# Mutations in a nanobody designed against UPF0235 protein COY27_00665

The target was UPF0235 protein COY27_00665 from Candidatus Woesearchaeota.

Target sequence: MDLNDYIKDGLIKVKVTPNASRTELKFMTKALKLYLQAVPEKGKANAAVIKFFKKEYGLKVEIKSGELSREKVLRVFE

Starting nanobody, numbered sequentially along the chain: QVQLQESGGGLVQAGSSLRLACAATGSISSLSRMGWYRQAPGKQRGMVAIITREGSTLYADSVKGRFTISRDNAKNTVYLQMNSLKPEDTATYYCHAARISDDWDSDDDEDYWGQGTQVTVSS

The two are predicted to dock like this:
Amino acid sequence: MDLNDYIKDGLIKVKVTPNASRTELKFMTKALKLYLQAVPEKGKANAAVIKFFKKEYGLKVEIKSGELSREKVLRVFE
Amino acid sequence: QVQLQESGGGLVQAGSSLRLACAATGSISSLSRMGWYRQAPGKQRGMVAIITREGSTLYADSVKGRFTISRDNAKNTVYLQMNSLKPEDTATYYCHAARISDDWDSDDDEDYWGQGTQVTVSS
């Protein structure tokens, strides 16, 4: 799957599911689902999202909106 | 402890194709993300294409639809198929690999780079 198809105007929309058995990104028809392994605090959940895209794709992102929500919008830096 | 060896660069005319290969050797079992970056004279090194161990990809907008990254995990080799080459694709192409820590709270990632292979596209 090509992550480019999920970047619109420099933004990525992702639904985050914490406390998963493993960390993985699922490519759904028009959405991304990010499963995060055990994250005990919401502040750590946001850091884990940012770290995931850096580790897996070398992609620098920040949380543009949805800091307290499972549905997040990420801004992509180049 | 990881060496990356690029091959396949050269001088071609616009519209031509080239295929780059990068073979990884050394302590390769923990490598995860691999990819290609390029740098033209006077420009910063930029991402061209990334492939994860699971085979998902990310491309620079300028190459999407023309370039295809692929990975042979059995050979620890990543390929870049470059079609419909343009003079703007002229650059030194660097293979890249990352070792990603198992500790999600850790910032200890290591990046490995090849020495580069020149691609020159004439009009």
């Amino acid at each position: 799957m090509d992550l480019n198809d999920y970047i619109k105007d420099g933004l990525i929309k992702v639904k985050v599911t914490p406390n998963a058995s493993r960390t993985e990104l699922k490519f759904m028809t028009k959405a991304l689902k990010l499963y995060l392994q055990a994250v005990p605090e919401k502040g750590k959940a946001n850091a884990a999202v940012i770290k995931f895209f850096k580790k897996e794709y070398g992609l620098k992102v920040e949380i543009k909106s949805g800091e307290l929500s499972r549905e997040k919008v990420l801004r992509v830096f180049e | 402890q990881v060496q990356l060896q690029e091959s396949g660069g050269g001088l071609v005319q616009a519209g031509s194709s080239l295929r780059l290969a990068c073979a990884a050797t050394g302590s390769i079992s923990s490598l995860s993300r691999m990819g290609w970056y390029r740098q033209a004279p006077g420009k910063q090194r930029g991402m061209v294409a990334i492939i994860t161990r699971e085979g998902s990809t990310l491309y620079a907008d300028s190459v999407k639809g023309r370039f295809t990254i692929s990975r042979d995990n059995a050979k620890n080799t990543v390929y870049l198929q470059m079609n419909s080459l343009k003079p703007e694709d002229t650059a030194t192409y660097y293979c890249h690999a990352a070792r990603i820590s198992d500790d999600w709270d850790s910032d200890d990632d290591e990046d490995y780079w090849g020495q580069g292979t020149q691609v020159t596209v004439s009009s």

All structures and binding effects described here were computed, and none was measured.

1. Ile100→His, in CDR3, scored above the starting design and became the baseline. Isoleucine had only rested against target Lys55. Histidine kept that contact and added a hydrogen bond to the lysine's backbone, a plausible source of the gain. Binder Asp108 also formed a salt bridge with the same lysine.

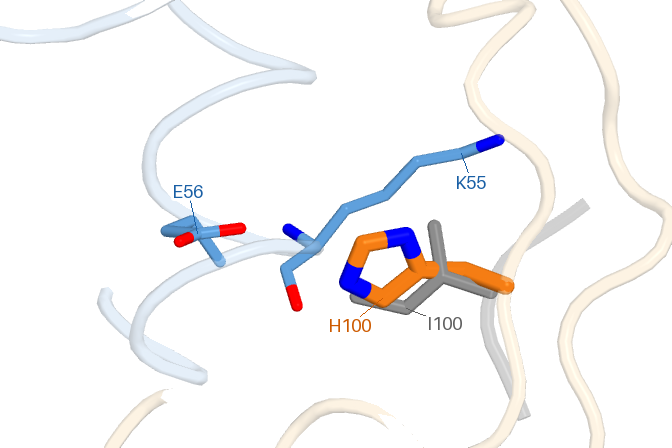
Ile100→His beside target Lys55 and Glu56, with the old side chain gray, the new one orange and target residues blue. The close-ups each come from a single predicted structure, whose polar contacts are dashed; some don't hold up in repeat predictions, and the text doesn't count them.

2. Asp108→Phe, in CDR3, scored about level with the baseline and was not kept. The salt bridge to target Lys55 disappeared and the ring found no lasting partner, suggesting that the bridge was dispensable. Binder Trp104 moved from target Thr23 and Phe52 to Ala38 and Lys44.

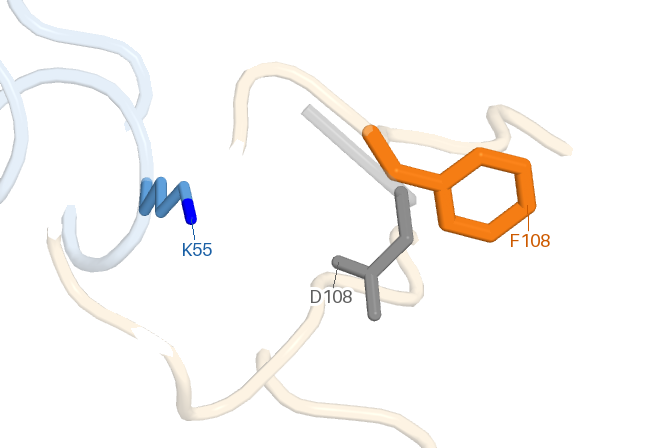
Asp108→Phe with target Lys55.

3. Asp105→Glu, in CDR3, was computed to be neutral, and the baseline stood. Both residues bonded to target Lys51 through their own backbone, which may explain why side-chain length mattered little. Binder Asp109 gained a salt bridge to target Lys54 without evident benefit.

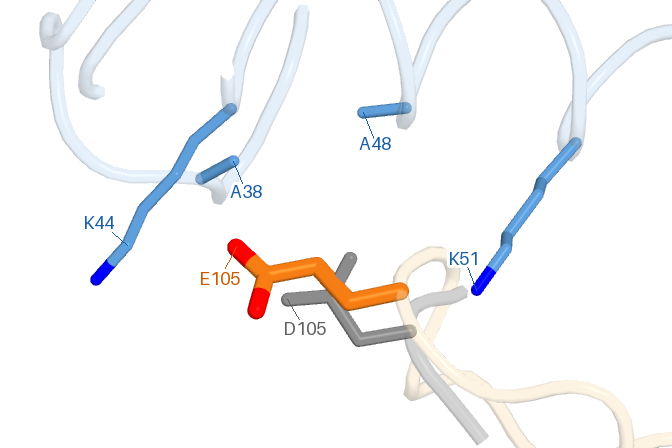
Asp105→Glu with target Ala38, Lys44, Ala48 and Lys51.

4. Thr57→Val + Ser101→Gln + Trp104→Gln scored far below the baseline and yielded no reliable model of the complex. In CDR2, Thr57 had paired backbone to backbone with target Met1 and Leu3. In CDR3, Ser101 had only grazed the target, whereas Trp104 had lain against its Thr23, Phe52 and Lys55. Losing that broad ring may have been costly, but the trial did not isolate it.

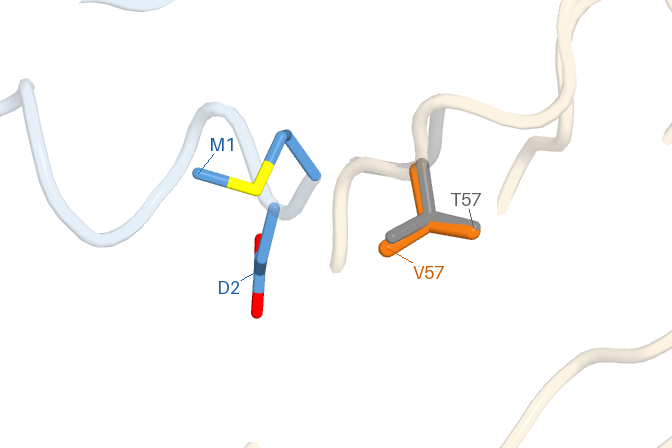
Thr57→Val with target Met1 and Asp2.

5. Ser101→Arg + Asp102→Thr, in CDR3, was expected to leave affinity about unchanged and was not adopted. The old residues had merely brushed target Lys55 and Gln37, respectively, and neither replacement made a stable contact. Both side chains appeared peripheral.

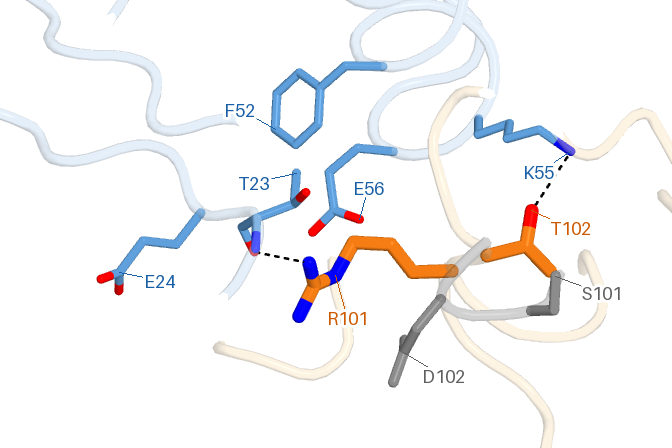
Ser101→Arg + Asp102→Thr near target Thr23, Glu24, Phe52, Lys55 and Glu56, with the old binder overlaid on the new pose.

6. Arg33→Leu + Gly55→Ala + Asp107→Glu, one mutation in each CDR, was computed to be highly unfavorable. The binder could not be placed with confidence. Arg33 had hydrogen-bonded to the backbone of target Lys54 and Lys55, which a leucine side chain cannot do. That was a likely cause, though Asp107 had also formed a salt bridge with target Lys51, and Gly55 had lightly touched target Met1.

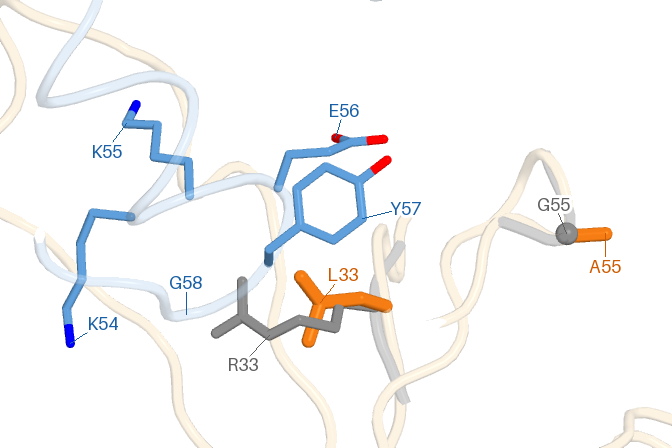
Arg33→Leu + Gly55→Ala, overlaid on the earlier pose, with target Lys54 through Gly58.

7. Thr57→Ile + Ser106→Asn, in CDR2 and CDR3, was expected to reduce affinity sharply. Both positions kept their backbone hydrogen bonds, so their own contacts did not explain the drop. Elsewhere, binder Arg33 lost its bond to target Lys54, and binder Asp103 and Asp108 lost theirs to target Lys55. The damage may have been indirect, despite a new bond from binder His100 to target Glu56.

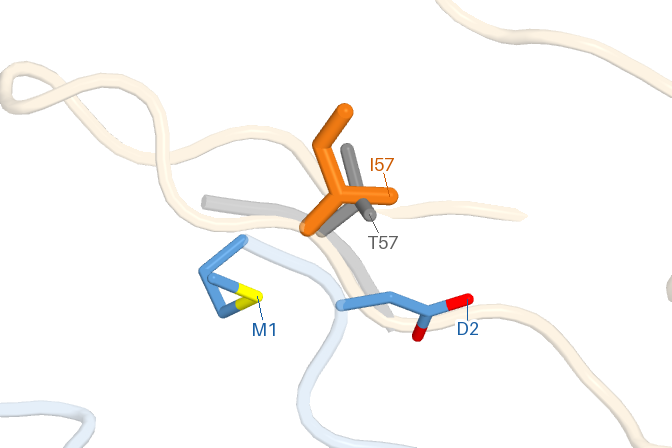
Thr57→Ile with target Met1 and Asp2.

8. With Ser56→Glu + Trp104→His, the design scored far below the baseline and had no dependable pose. Ser56, in CDR2, had nestled against target Phe27 and Tyr57, hydrogen-bonding to the latter. A carboxylate may have suited that aromatic patch poorly, and histidine offered less packing surface than tryptophan. Either mutation could have been responsible.

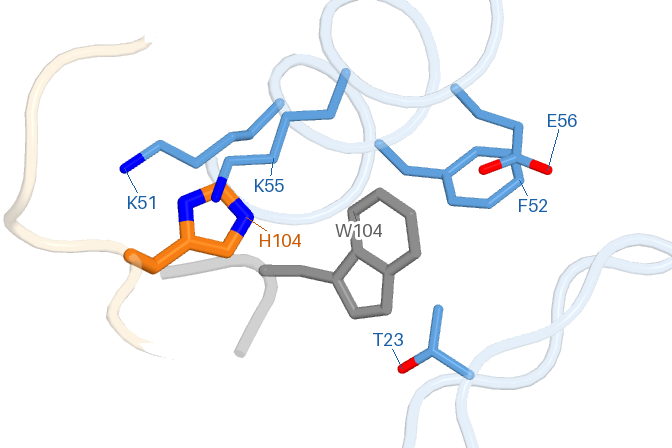
Trp104→His, overlaid on the earlier pose, with target Thr23, Lys51, Phe52, Lys55 and Glu56.

9. Ser56→Arg + Asp108→Lys was expected to hurt. Arginine lay against target Met1, Phe27 and Tyr57 but lacked serine's hydrogen bond, while binder Lys108 could not replace the salt bridge to target Lys55. Since losing that bridge had been tolerated in trial 2, suspicion fell on position 56 or the added positive charge.

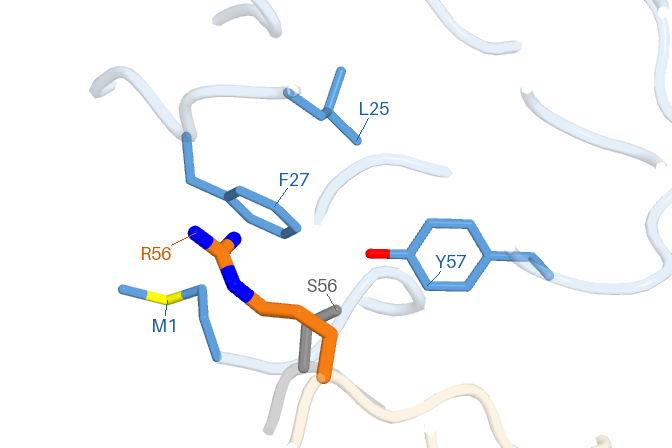
Ser56→Arg with target Met1, Leu25, Phe27 and Tyr57.

10. Leu58→Asn + His100→Ile + Asp105→Gly was computed to be strongly unfavorable, leaving the binding mode unresolved. Leu58, in CDR2, had made nonpolar contact with target Leu3 and Tyr57. The trial made that position polar, reversed the gain at position 100 and may have loosened CDR3, without separating these effects.

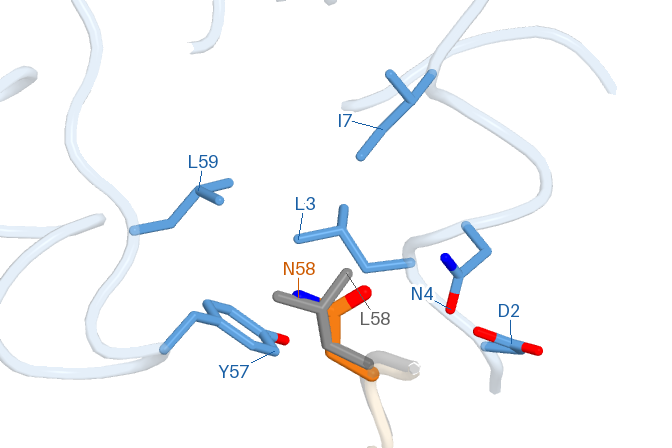
Leu58→Asn, overlaid on the earlier pose, with target residues including Leu3, Ile7, Tyr57 and Leu59.

11. The CDR2 pair Thr52→Asn + Ser56→Lys scored below the baseline. Asparagine gained a hydrogen bond to target Glu56 but lost contact with target Tyr57. Lysine, like arginine before it, kept the aromatic packing without bonding to that tyrosine, and binder Thr57 lost its backbone bond to target Met1. A small hydroxyl side chain again seemed the better fit at position 56.

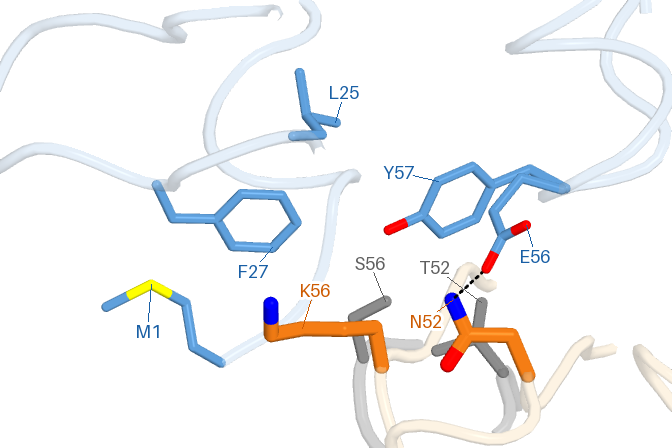
Thr52→Asn + Ser56→Lys with target Met1, Leu25, Phe27, Glu56 and Tyr57.

12. Arg33→Phe + Ile50→Met + Asp109→Tyr, spanning the three CDRs, was expected to hurt badly, and no trustworthy complex emerged. Arg33 and Ile50 had both pressed against target Tyr57, and Asp109 had formed a salt bridge with target Lys55. As in trial 6, removing arginine's bonds to the target backbone was a plausible but unproven cause.

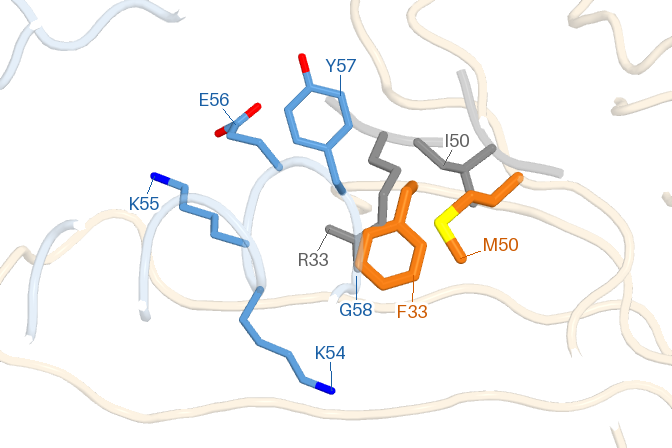
Arg33→Phe + Ile50→Met with target Lys54 through Gly58.

13. Asp108→Phe + Asp109→Phe, in CDR3, was expected to enhance affinity and became the baseline. Both residues gave up salt bridges to target Lys55, which the rings only skimmed. Meanwhile, binder Arg33 shifted a hydrogen bond from the backbone of target Lys54 to that of Glu56, and binder His100 also bonded to that glutamate. Because Asp108→Phe alone had been neutral, Asp109→Phe appeared to make the difference in this pairing, perhaps by letting neighboring residues settle differently.

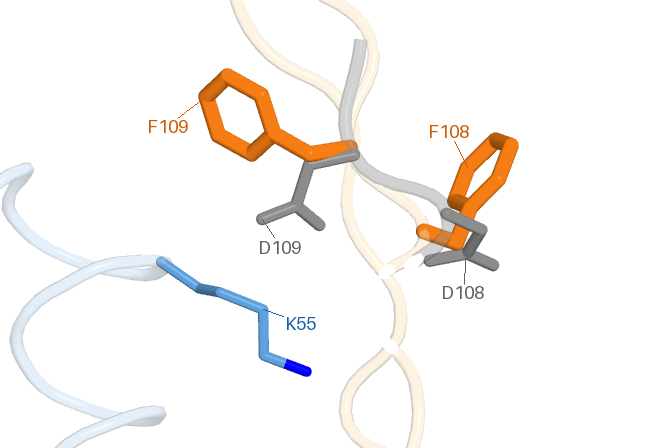
Asp108→Phe + Asp109→Phe with target Lys55.

14. Leu58→Asn alone scored far below the baseline, with no credible placement of the binder. Leucine had fitted against target Leu3 and Tyr57, where a polar amide would probably shed water for little return. This mutation could by itself have accounted for trial 10.

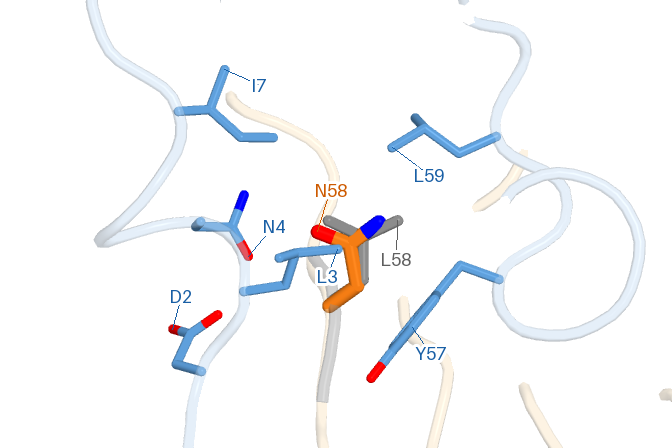
Leu58→Asn, overlaid on the earlier pose, with target residues including Leu3, Asn4 and Tyr57.

15. Glu54→Gln + Tyr59→Ser + Asp105→Arg was computed to be favorable and became the baseline. In CDR2, glutamine removed a negative charge close to target Glu56. Serine kept the backbone bond to target Asn4 and replaced tyrosine's packing against target Asp2 with hydrogen bonds, while binder Thr57 also bonded to that aspartate. Arg105, in CDR3, remained marginal beside target Lys51. The contacts pointed to CDR2, though no mutation was tested alone.

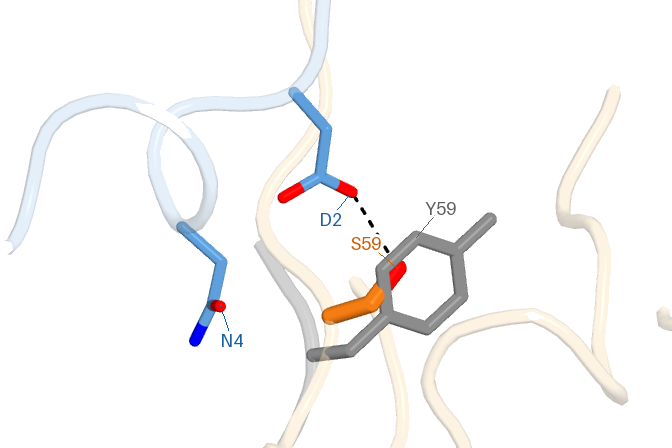
Tyr59→Ser with target Asp2 and Asn4.

16. His100→Tyr + Phe108→Leu, in CDR3, scored about the same as the baseline and was set aside. Tyrosine preserved the packing against target Lys55 and Glu56 and the bond to Glu56, but not the bond to the Lys55 backbone. Leu108 made no persistent contact. Binder Phe109 settled against that lysine, possibly compensating.

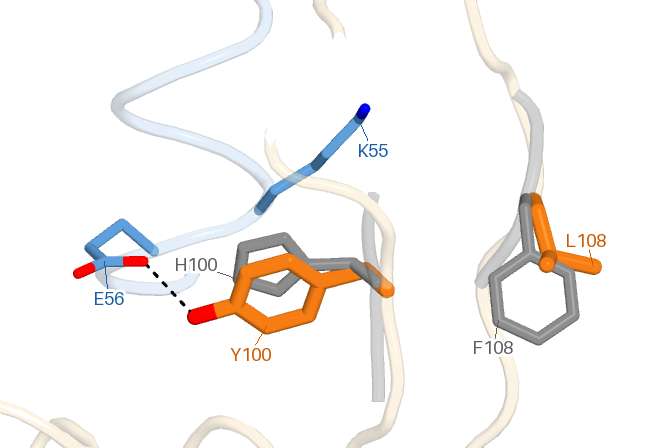
His100→Tyr + Phe108→Leu with target Lys55 and Glu56.

17. Leu58→Asn + His100→Ile + Trp104→Phe was expected to reduce affinity greatly, and its pose was uncertain. Trp104 had lain against target Ala38, Lys44 and Ala48, and His100 had bonded to target Lys55 and Glu56. Since Leu58→Asn had been so damaging alone, the trial revealed little about phenylalanine at position 104.

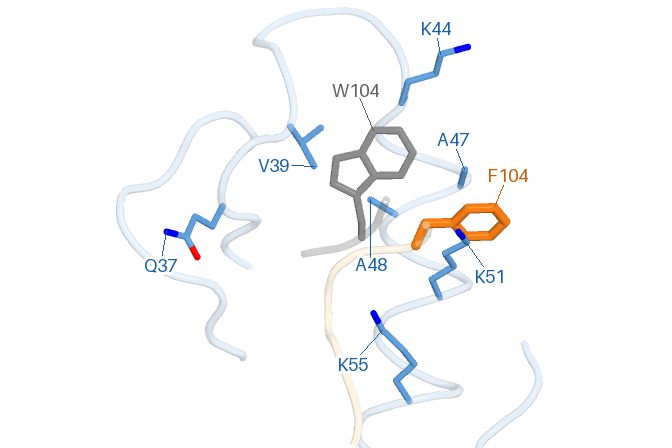
Trp104→Phe, overlaid on the earlier pose, with target residues including Lys44, Ala48 and Lys51.

18. Gln54→His, in CDR2, was expected neither to help nor to hurt, and was not retained. Glutamine had grazed target Arg22, and histidine grazed target Glu56. Neither carried glutamate's negative charge, and both seemed acceptable at this edge of the interface.

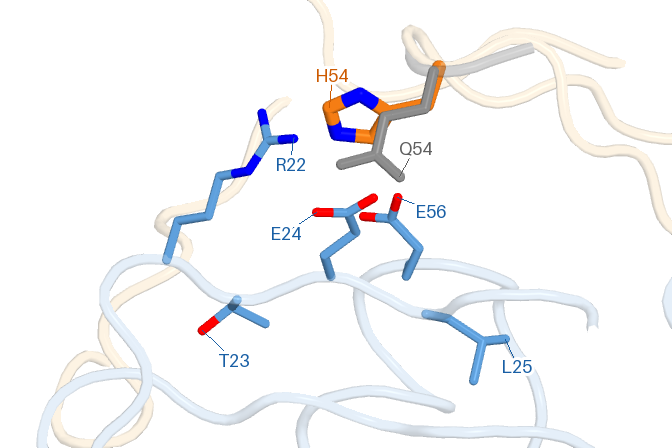
Gln54→His with target Arg22 through Leu25 and Glu56.

The best design was that of trial 15, which scored far above the start and had a confidently predicted interface. It carried Glu54→Gln + Tyr59→Ser + Ile100→His + Asp105→Arg + Asp108→Phe + Asp109→Phe.

Final sequence: QVQLQESGGGLVQAGSSLRLACAATGSISSLSRMGWYRQAPGKQRGMVAIITRQGSTLSADSVKGRFTISRDNAKNTVYLQMNSLKPEDTATYYCHAARHSDDWRSDFFEDYWGQGTQVTVSS

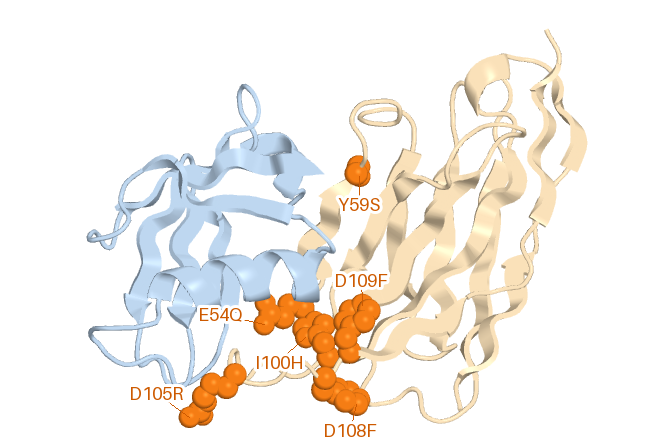
The final complex, with the target pale blue, the binder pale orange and side chains that differ from the start as orange spheres.

The predictions favored a binder that surrounded target Tyr57 with Arg33, Ile50, Thr52, Ser56 and Leu58. The clearest preference was for nonpolar leucine at 58. Combined mutations also suggested a small hydroxyl side chain at 56 and arginine at 33, donating hydrogen bonds to the target backbone. Binder Thr57, Ser59 and framework Lys64 held the target's N-terminal segment through polar contacts.

In CDR3, the models favored a ring capable of hydrogen bonding at 100, facing target Lys55 and Glu56. The best design also retained Trp104 for packing and Asp107 for a salt bridge to target Lys51. Acids were unnecessary at binder positions 54, 105, 108 and 109, and paired phenylalanines were preferred at the latter two. The predictions argued against asparagine at 58 and, less directly, against long charged residues at 56, hydrophobic replacements at 33 or 57, and smaller residues at 104.